# A nanobody interface with aspartate-semialdehyde dehydrogenase

The target is aspartate-semialdehyde dehydrogenase from Rhodobacterales.

Target sequence: MIRIGLAAAGLALTACAPVSLPERAATPTTRSVTLDEGGVQPSGTPLRIDFGRAQDGVIETMTRLQGAAPVEIARQTECGAGPVTAARWQNGLTLNFLDGDFRGWTMTGPGLSTPQGIFAGMARADMPDADFSGISPGTEFRAGGISGILDERGSEVRMIWAGTTCFQR

Starting nanobody: EVQLVESGGGVVQPGGSLRLSCAASGFTFSRNTMYWYRQAAGIERELIAMIFSSGYAGYVDSVKGRFTISRDNSENTMYLQMNSLRAEDTGLYYCARPSSSHSVTQYWGQGTLVTVSS

Every structure and every verdict on binding here is computed rather than measured.

## CDR2 and the target helix

Against the starting baseline, Tyr56 to Leu in the binder's CDR2 (numbered sequentially along the chain) is predicted to make a far poorer binder. The tyrosine lies against Glu60, Thr63 and Arg64 on a target helix, whereas the mutant has no reliable pose. Leucine probably cannot replace the broad ring or its polar tip.

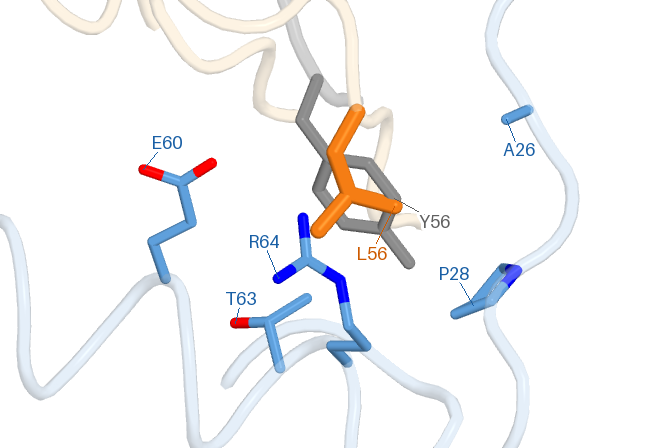
Tyr56 to Leu near target Glu60, Thr63 and Arg64, with the old side chain gray, the new one orange and target residues blue. These views use one predicted model apiece and draw its polar contacts as dashes; the text follows the consensus of the predictions, so the two can differ.

Consider Phe52 to Arg, which is expected to worsen binding greatly. This CDR2 phenylalanine covers Ile59, Glu60 and Thr63 of the same helix, and with arginine the binder cannot be placed confidently. Despite the nearby glutamate, a flexible, charged side chain seems ill suited to this partly nonpolar patch.

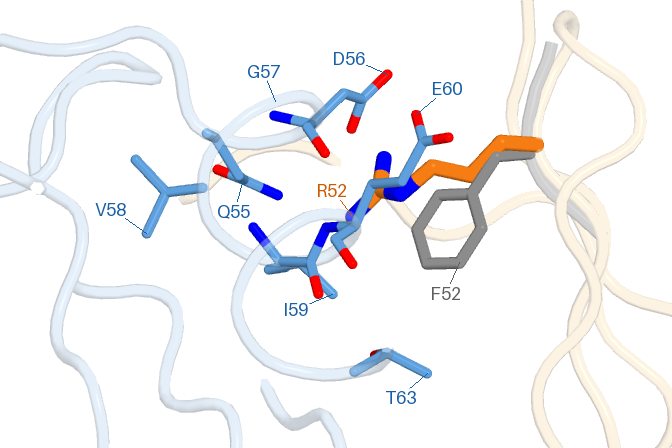
Phe52 to Arg, overlaid on the baseline pose beside target Ile59, Glu60 and Thr63.

## CDR3 and the surrounding strand and helix contacts

In predicted binding, the Val104 to Thr mutant is improved, and it becomes the baseline. Valine in CDR3 rests against Arg75 on a target strand, while threonine only grazes it. The contacts do not explain the gain, though a hydroxyl may suit these charged surroundings better than a methyl group.

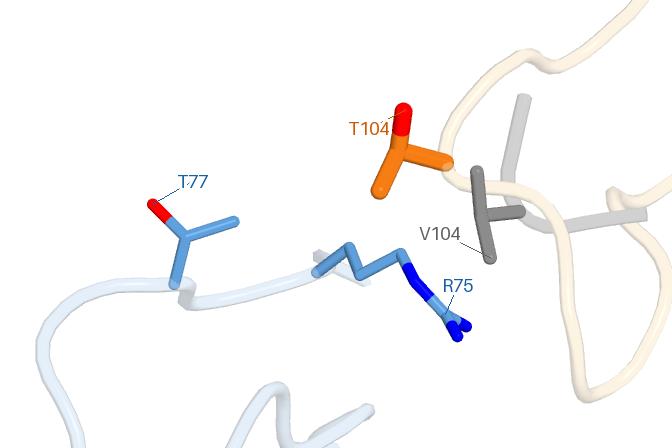
Val104 to Thr near target Arg75 and Thr77.

The modelled interface for Phe52 to Tyr is likely far worse than the baseline's. Phenylalanine's packing against target Ile59, Glu60 and Thr63 gives way to an uncertain pose. Tyrosine adds only a hydroxyl, which suggests that the ring tip lacks either room or a hydrogen-bonding partner.

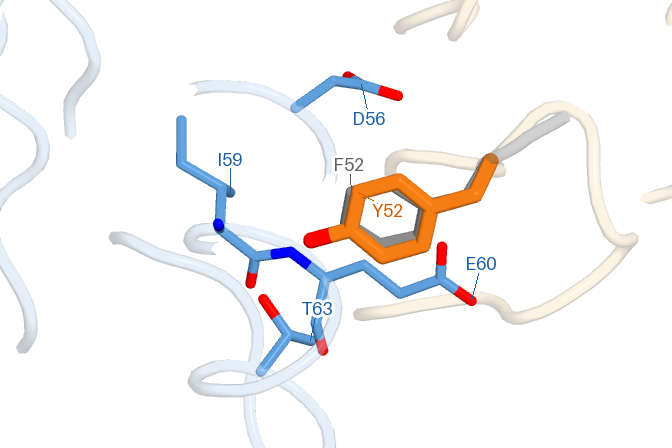
Phe52 to Tyr, overlaid on the baseline pose beside target Asp56, Ile59, Glu60 and Thr63.

The Pro98 to Ile mutant appears, by prediction, to bind more strongly than the baseline, and it is carried forward. Neither residue touches the target steadily at this stage, but binder Ser100 gains contact with target Gln55. The benefit may be indirect, with the loss of proline's backbone constraint letting CDR3 settle differently.

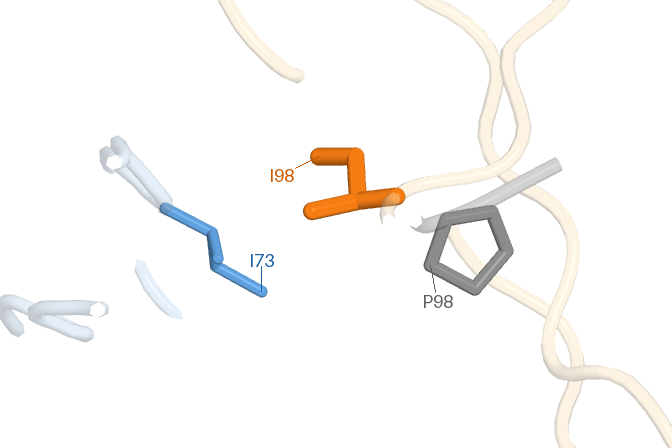
Pro98 to Ile near target Ile73.

## CDR1 and CDR2 along the helix and adjoining loop

Relative to the baseline, Met50 to Leu is predicted to give a poorer binder. The CDR2 methionine spans Ala69 and Pro70 in a target loop, while leucine retains only Ala69. The longer, unbranched side chain probably reaches across this surface more easily, and methionine stays.

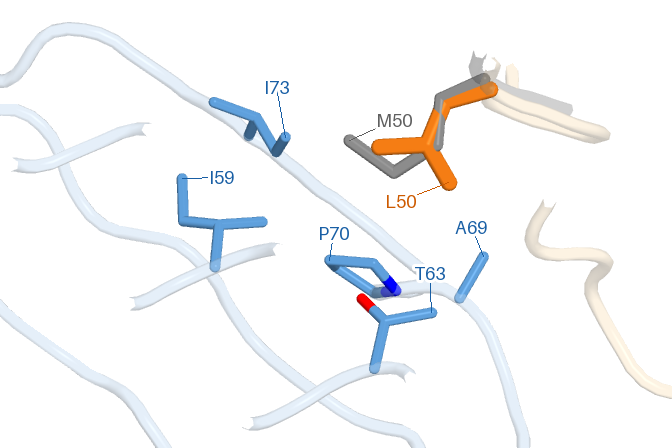
Met50 to Leu near target Ala69, Pro70 and Ile73.

Take Thr33 to Arg in CDR1, which sharply worsens computed binding. In the baseline, threonine forms a hydrogen bond with target Asp56; the mutant finds no dependable pose. Arginine could in principle pair with aspartate, but it may be too large for this site.

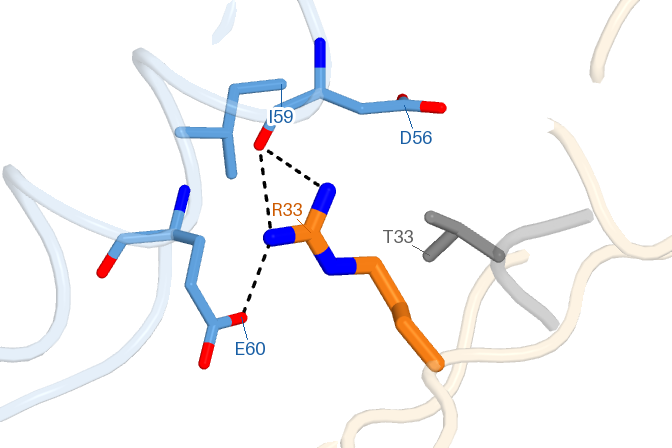
Thr33 to Arg near target Asp56, Ile59 and Glu60.

Modelled binding of the Tyr56 to Ile mutant is severely impaired. The ring that meets target Glu60, Thr63 and Arg64 is gone, and no convincing arrangement emerges. As with leucine, hydrophobic character alone appears insufficient.

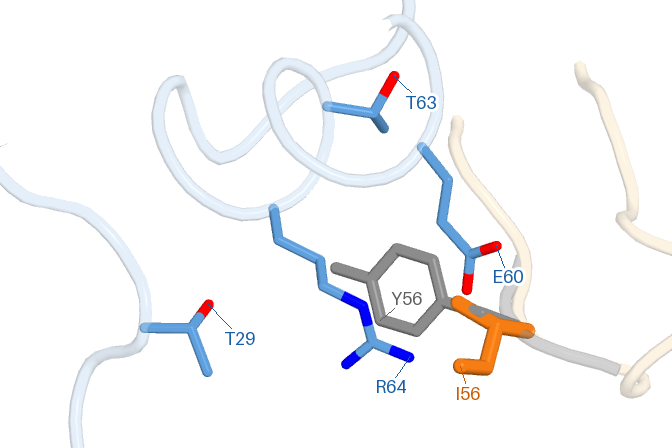
Tyr56 to Ile, overlaid on the baseline pose beside target Glu60, Thr63 and Arg64.

## The CDR3 loop

The computed interface for Ile98 to Val is likely worse than the baseline's, so isoleucine remains. Neither side chain holds a steady target contact, leaving the loss without a direct explanation. Isoleucine's extra carbon may help support the loop in this particular baseline.

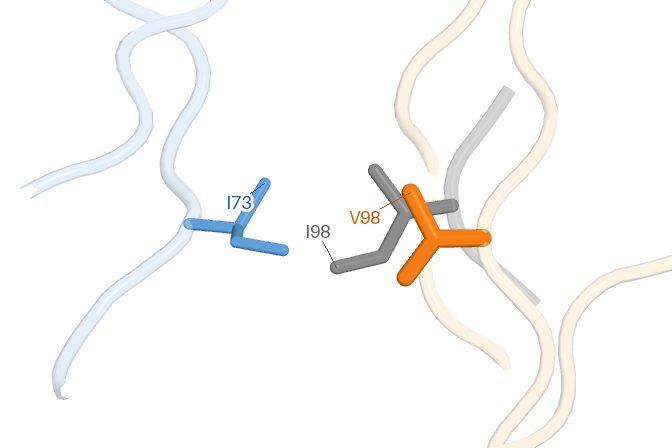
Ile98 to Val near target Ile73.

It seems from the prediction that the Ser103 to Asp mutant binds more strongly, making it the new baseline. The serine's backbone forms a hydrogen bond with target Arg75, whereas aspartate has no lasting target contact. Elsewhere, binder Ser99 gains a hydrogen bond to target Gln55, while binder Thr33 loses its bond to target Asp56 and binder Ser100 its packing against Gln55. This exchange suggests a rearranged loop, though it does not identify the source of the gain.

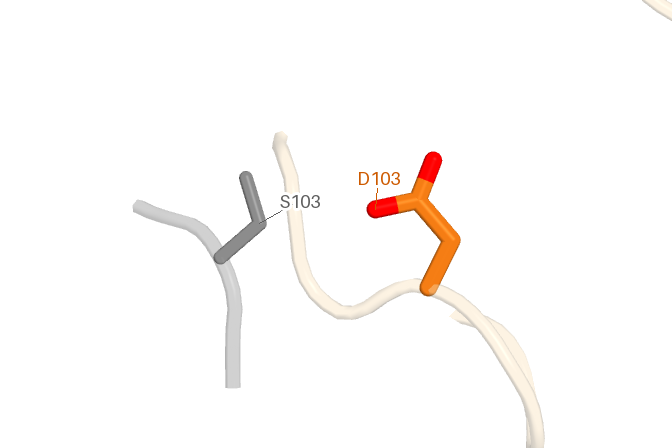
Ser103 to Asp, with the previous binder overlaid on the new pose and no target residue close enough to draw.

## The CDR2 rings and the flanks of CDR3

Against this baseline, Tyr56 to Glu is predicted to yield a much poorer binder. Tyrosine now leans on target Thr63 and Arg64, and the mutant's placement is unreliable. A possible salt bridge to Arg64 apparently cannot compensate for the missing ring.

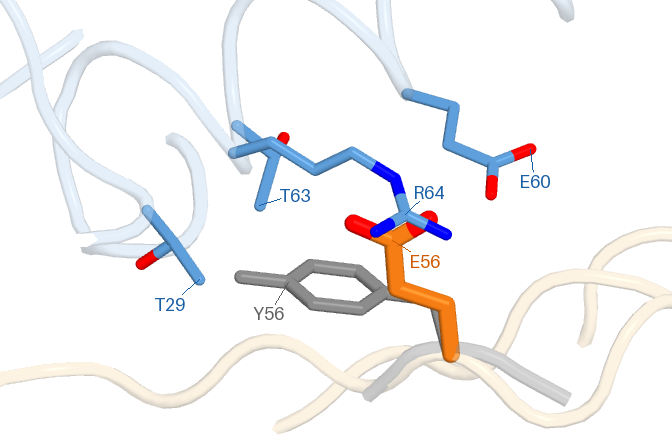
Tyr56 to Glu, overlaid on the baseline pose beside target Glu60, Thr63 and Arg64.

Consider Ile98 to Met, which tends to leave predicted binding alone and is not retained. In the current baseline, isoleucine packs against target Ile73, which methionine only brushes. Binder Ser99 now bonds to target Gln55 through its backbone instead of its side chain, so the loop seems able to accommodate the substitution.

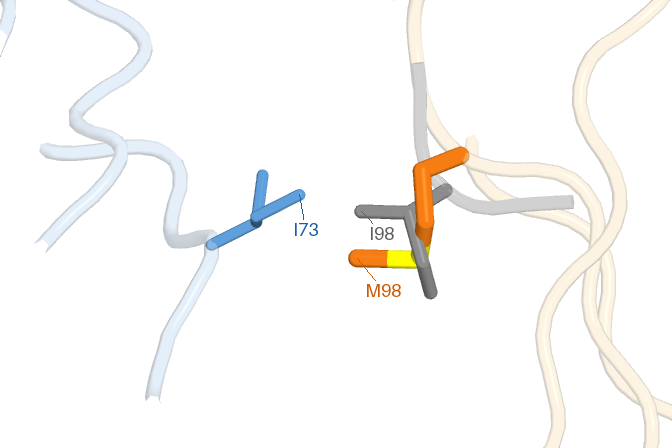
Ile98 to Met near target Ile73.

In computed binding, the Phe52 to Leu mutant is greatly impaired. Phenylalanine still covers target Ile59, Glu60 and Thr63, but leucine yields no trustworthy pose. Although also nonpolar, it probably lacks the flat surface needed against the helix.

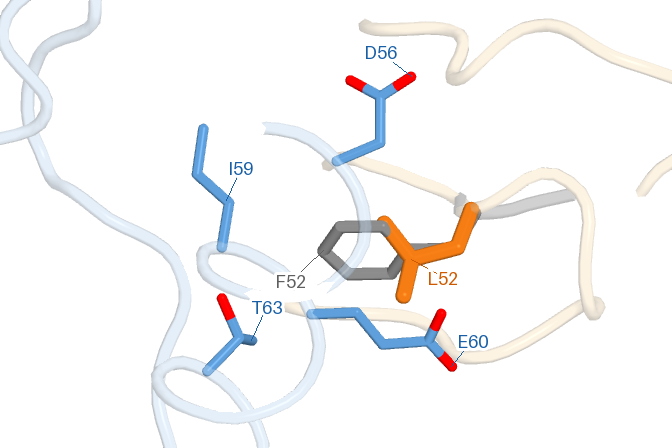
Phe52 to Leu, overlaid on the baseline pose beside target Ile59, Glu60 and Thr63.

The predicted interface for Ile98 to Val, now alongside Asp103, is likely about equal to the baseline's, and isoleucine stays. Valine scarcely reaches target Ile73, but binder Thr104 gains a hydrogen bond to target Arg75, which may compensate. The contrast with the earlier valine mutant suggests that a substitution's cost depends on the rest of the loop.

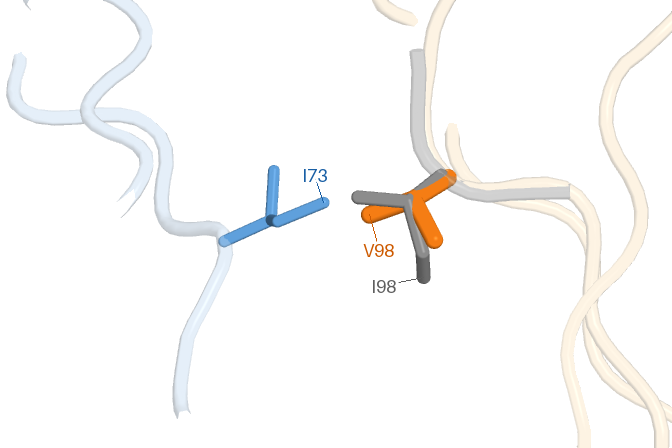
Ile98 to Val beside target Ile73.

The Gln106 to Glu mutant appears in the model to bind about as strongly as the baseline, and it is not kept. Glutamine makes only glancing contact with target Arg75, and glutamate forms no steady contact despite its complementary charge. Binder Thr104 gains packing against Arg75 while binder Ser99 loses its bond to target Gln55, changes that may offset each other.

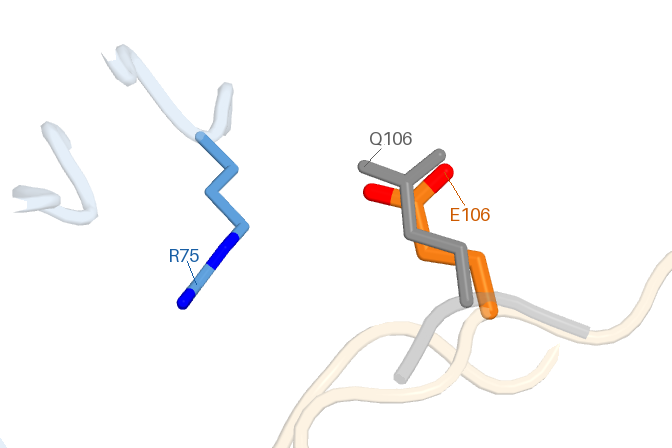
Gln106 to Glu near target Arg75.

## The whole interface

The best design of the series carries Pro98 to Ile, Ser103 to Asp and Val104 to Thr. It is predicted to bind far better than the start, with a confidently modelled interface.

Its sequence: EVQLVESGGGVVQPGGSLRLSCAASGFTFSRNTMYWYRQAAGIERELIAMIFSSGYAGYVDSVKGRFTISRDNSENTMYLQMNSLRAEDTGLYYCARISSSHDTTQYWGQGTLVTVSS

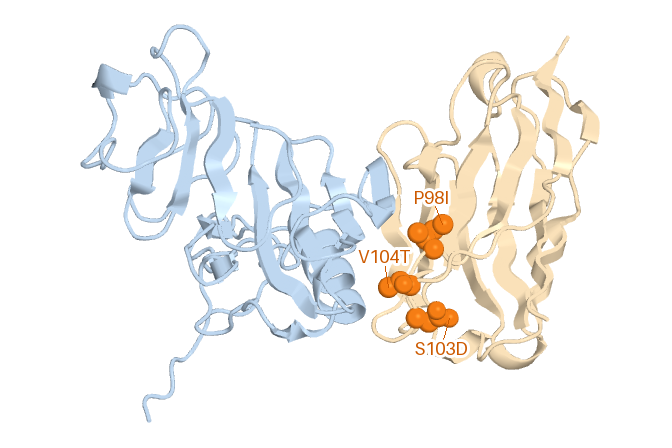
The final complex, with the target pale blue, the binder pale orange and the side chains that differ from the start as orange spheres.

The predictions favor, above all, a binder that lays Phe52 and Tyr56 against the target helix spanning Ile59 to Arg64. Every aliphatic or charged replacement tried at these positions fares far worse, as does an added hydroxyl at position 52. Methionine is preferred to leucine at binder position 50, where it reaches target Ala69 and Pro70, and the small threonine to arginine at position 33.

Other contacts persist without being tested by substitution. Binder Tyr35 and Val60 meet target Ile73 and Val71, respectively. Binder Ser54 forms a hydrogen bond with target Glu60, while the binder's Tyr59 backbone and Lys64 side chain bond to the target backbone at Ala69 and Gly67, respectively.

In the final CDR3, Ile98 rests on target Ile73, Ser99 bonds to target Gln55, and Ser101 bonds to target Gln55 and Asp56. The predictions favor isoleucine over proline at position 98, with methionine and valine about as good once Asp103 is present. They also favor the polar Asp103 and Thr104, even though neither makes a firm contact with the target.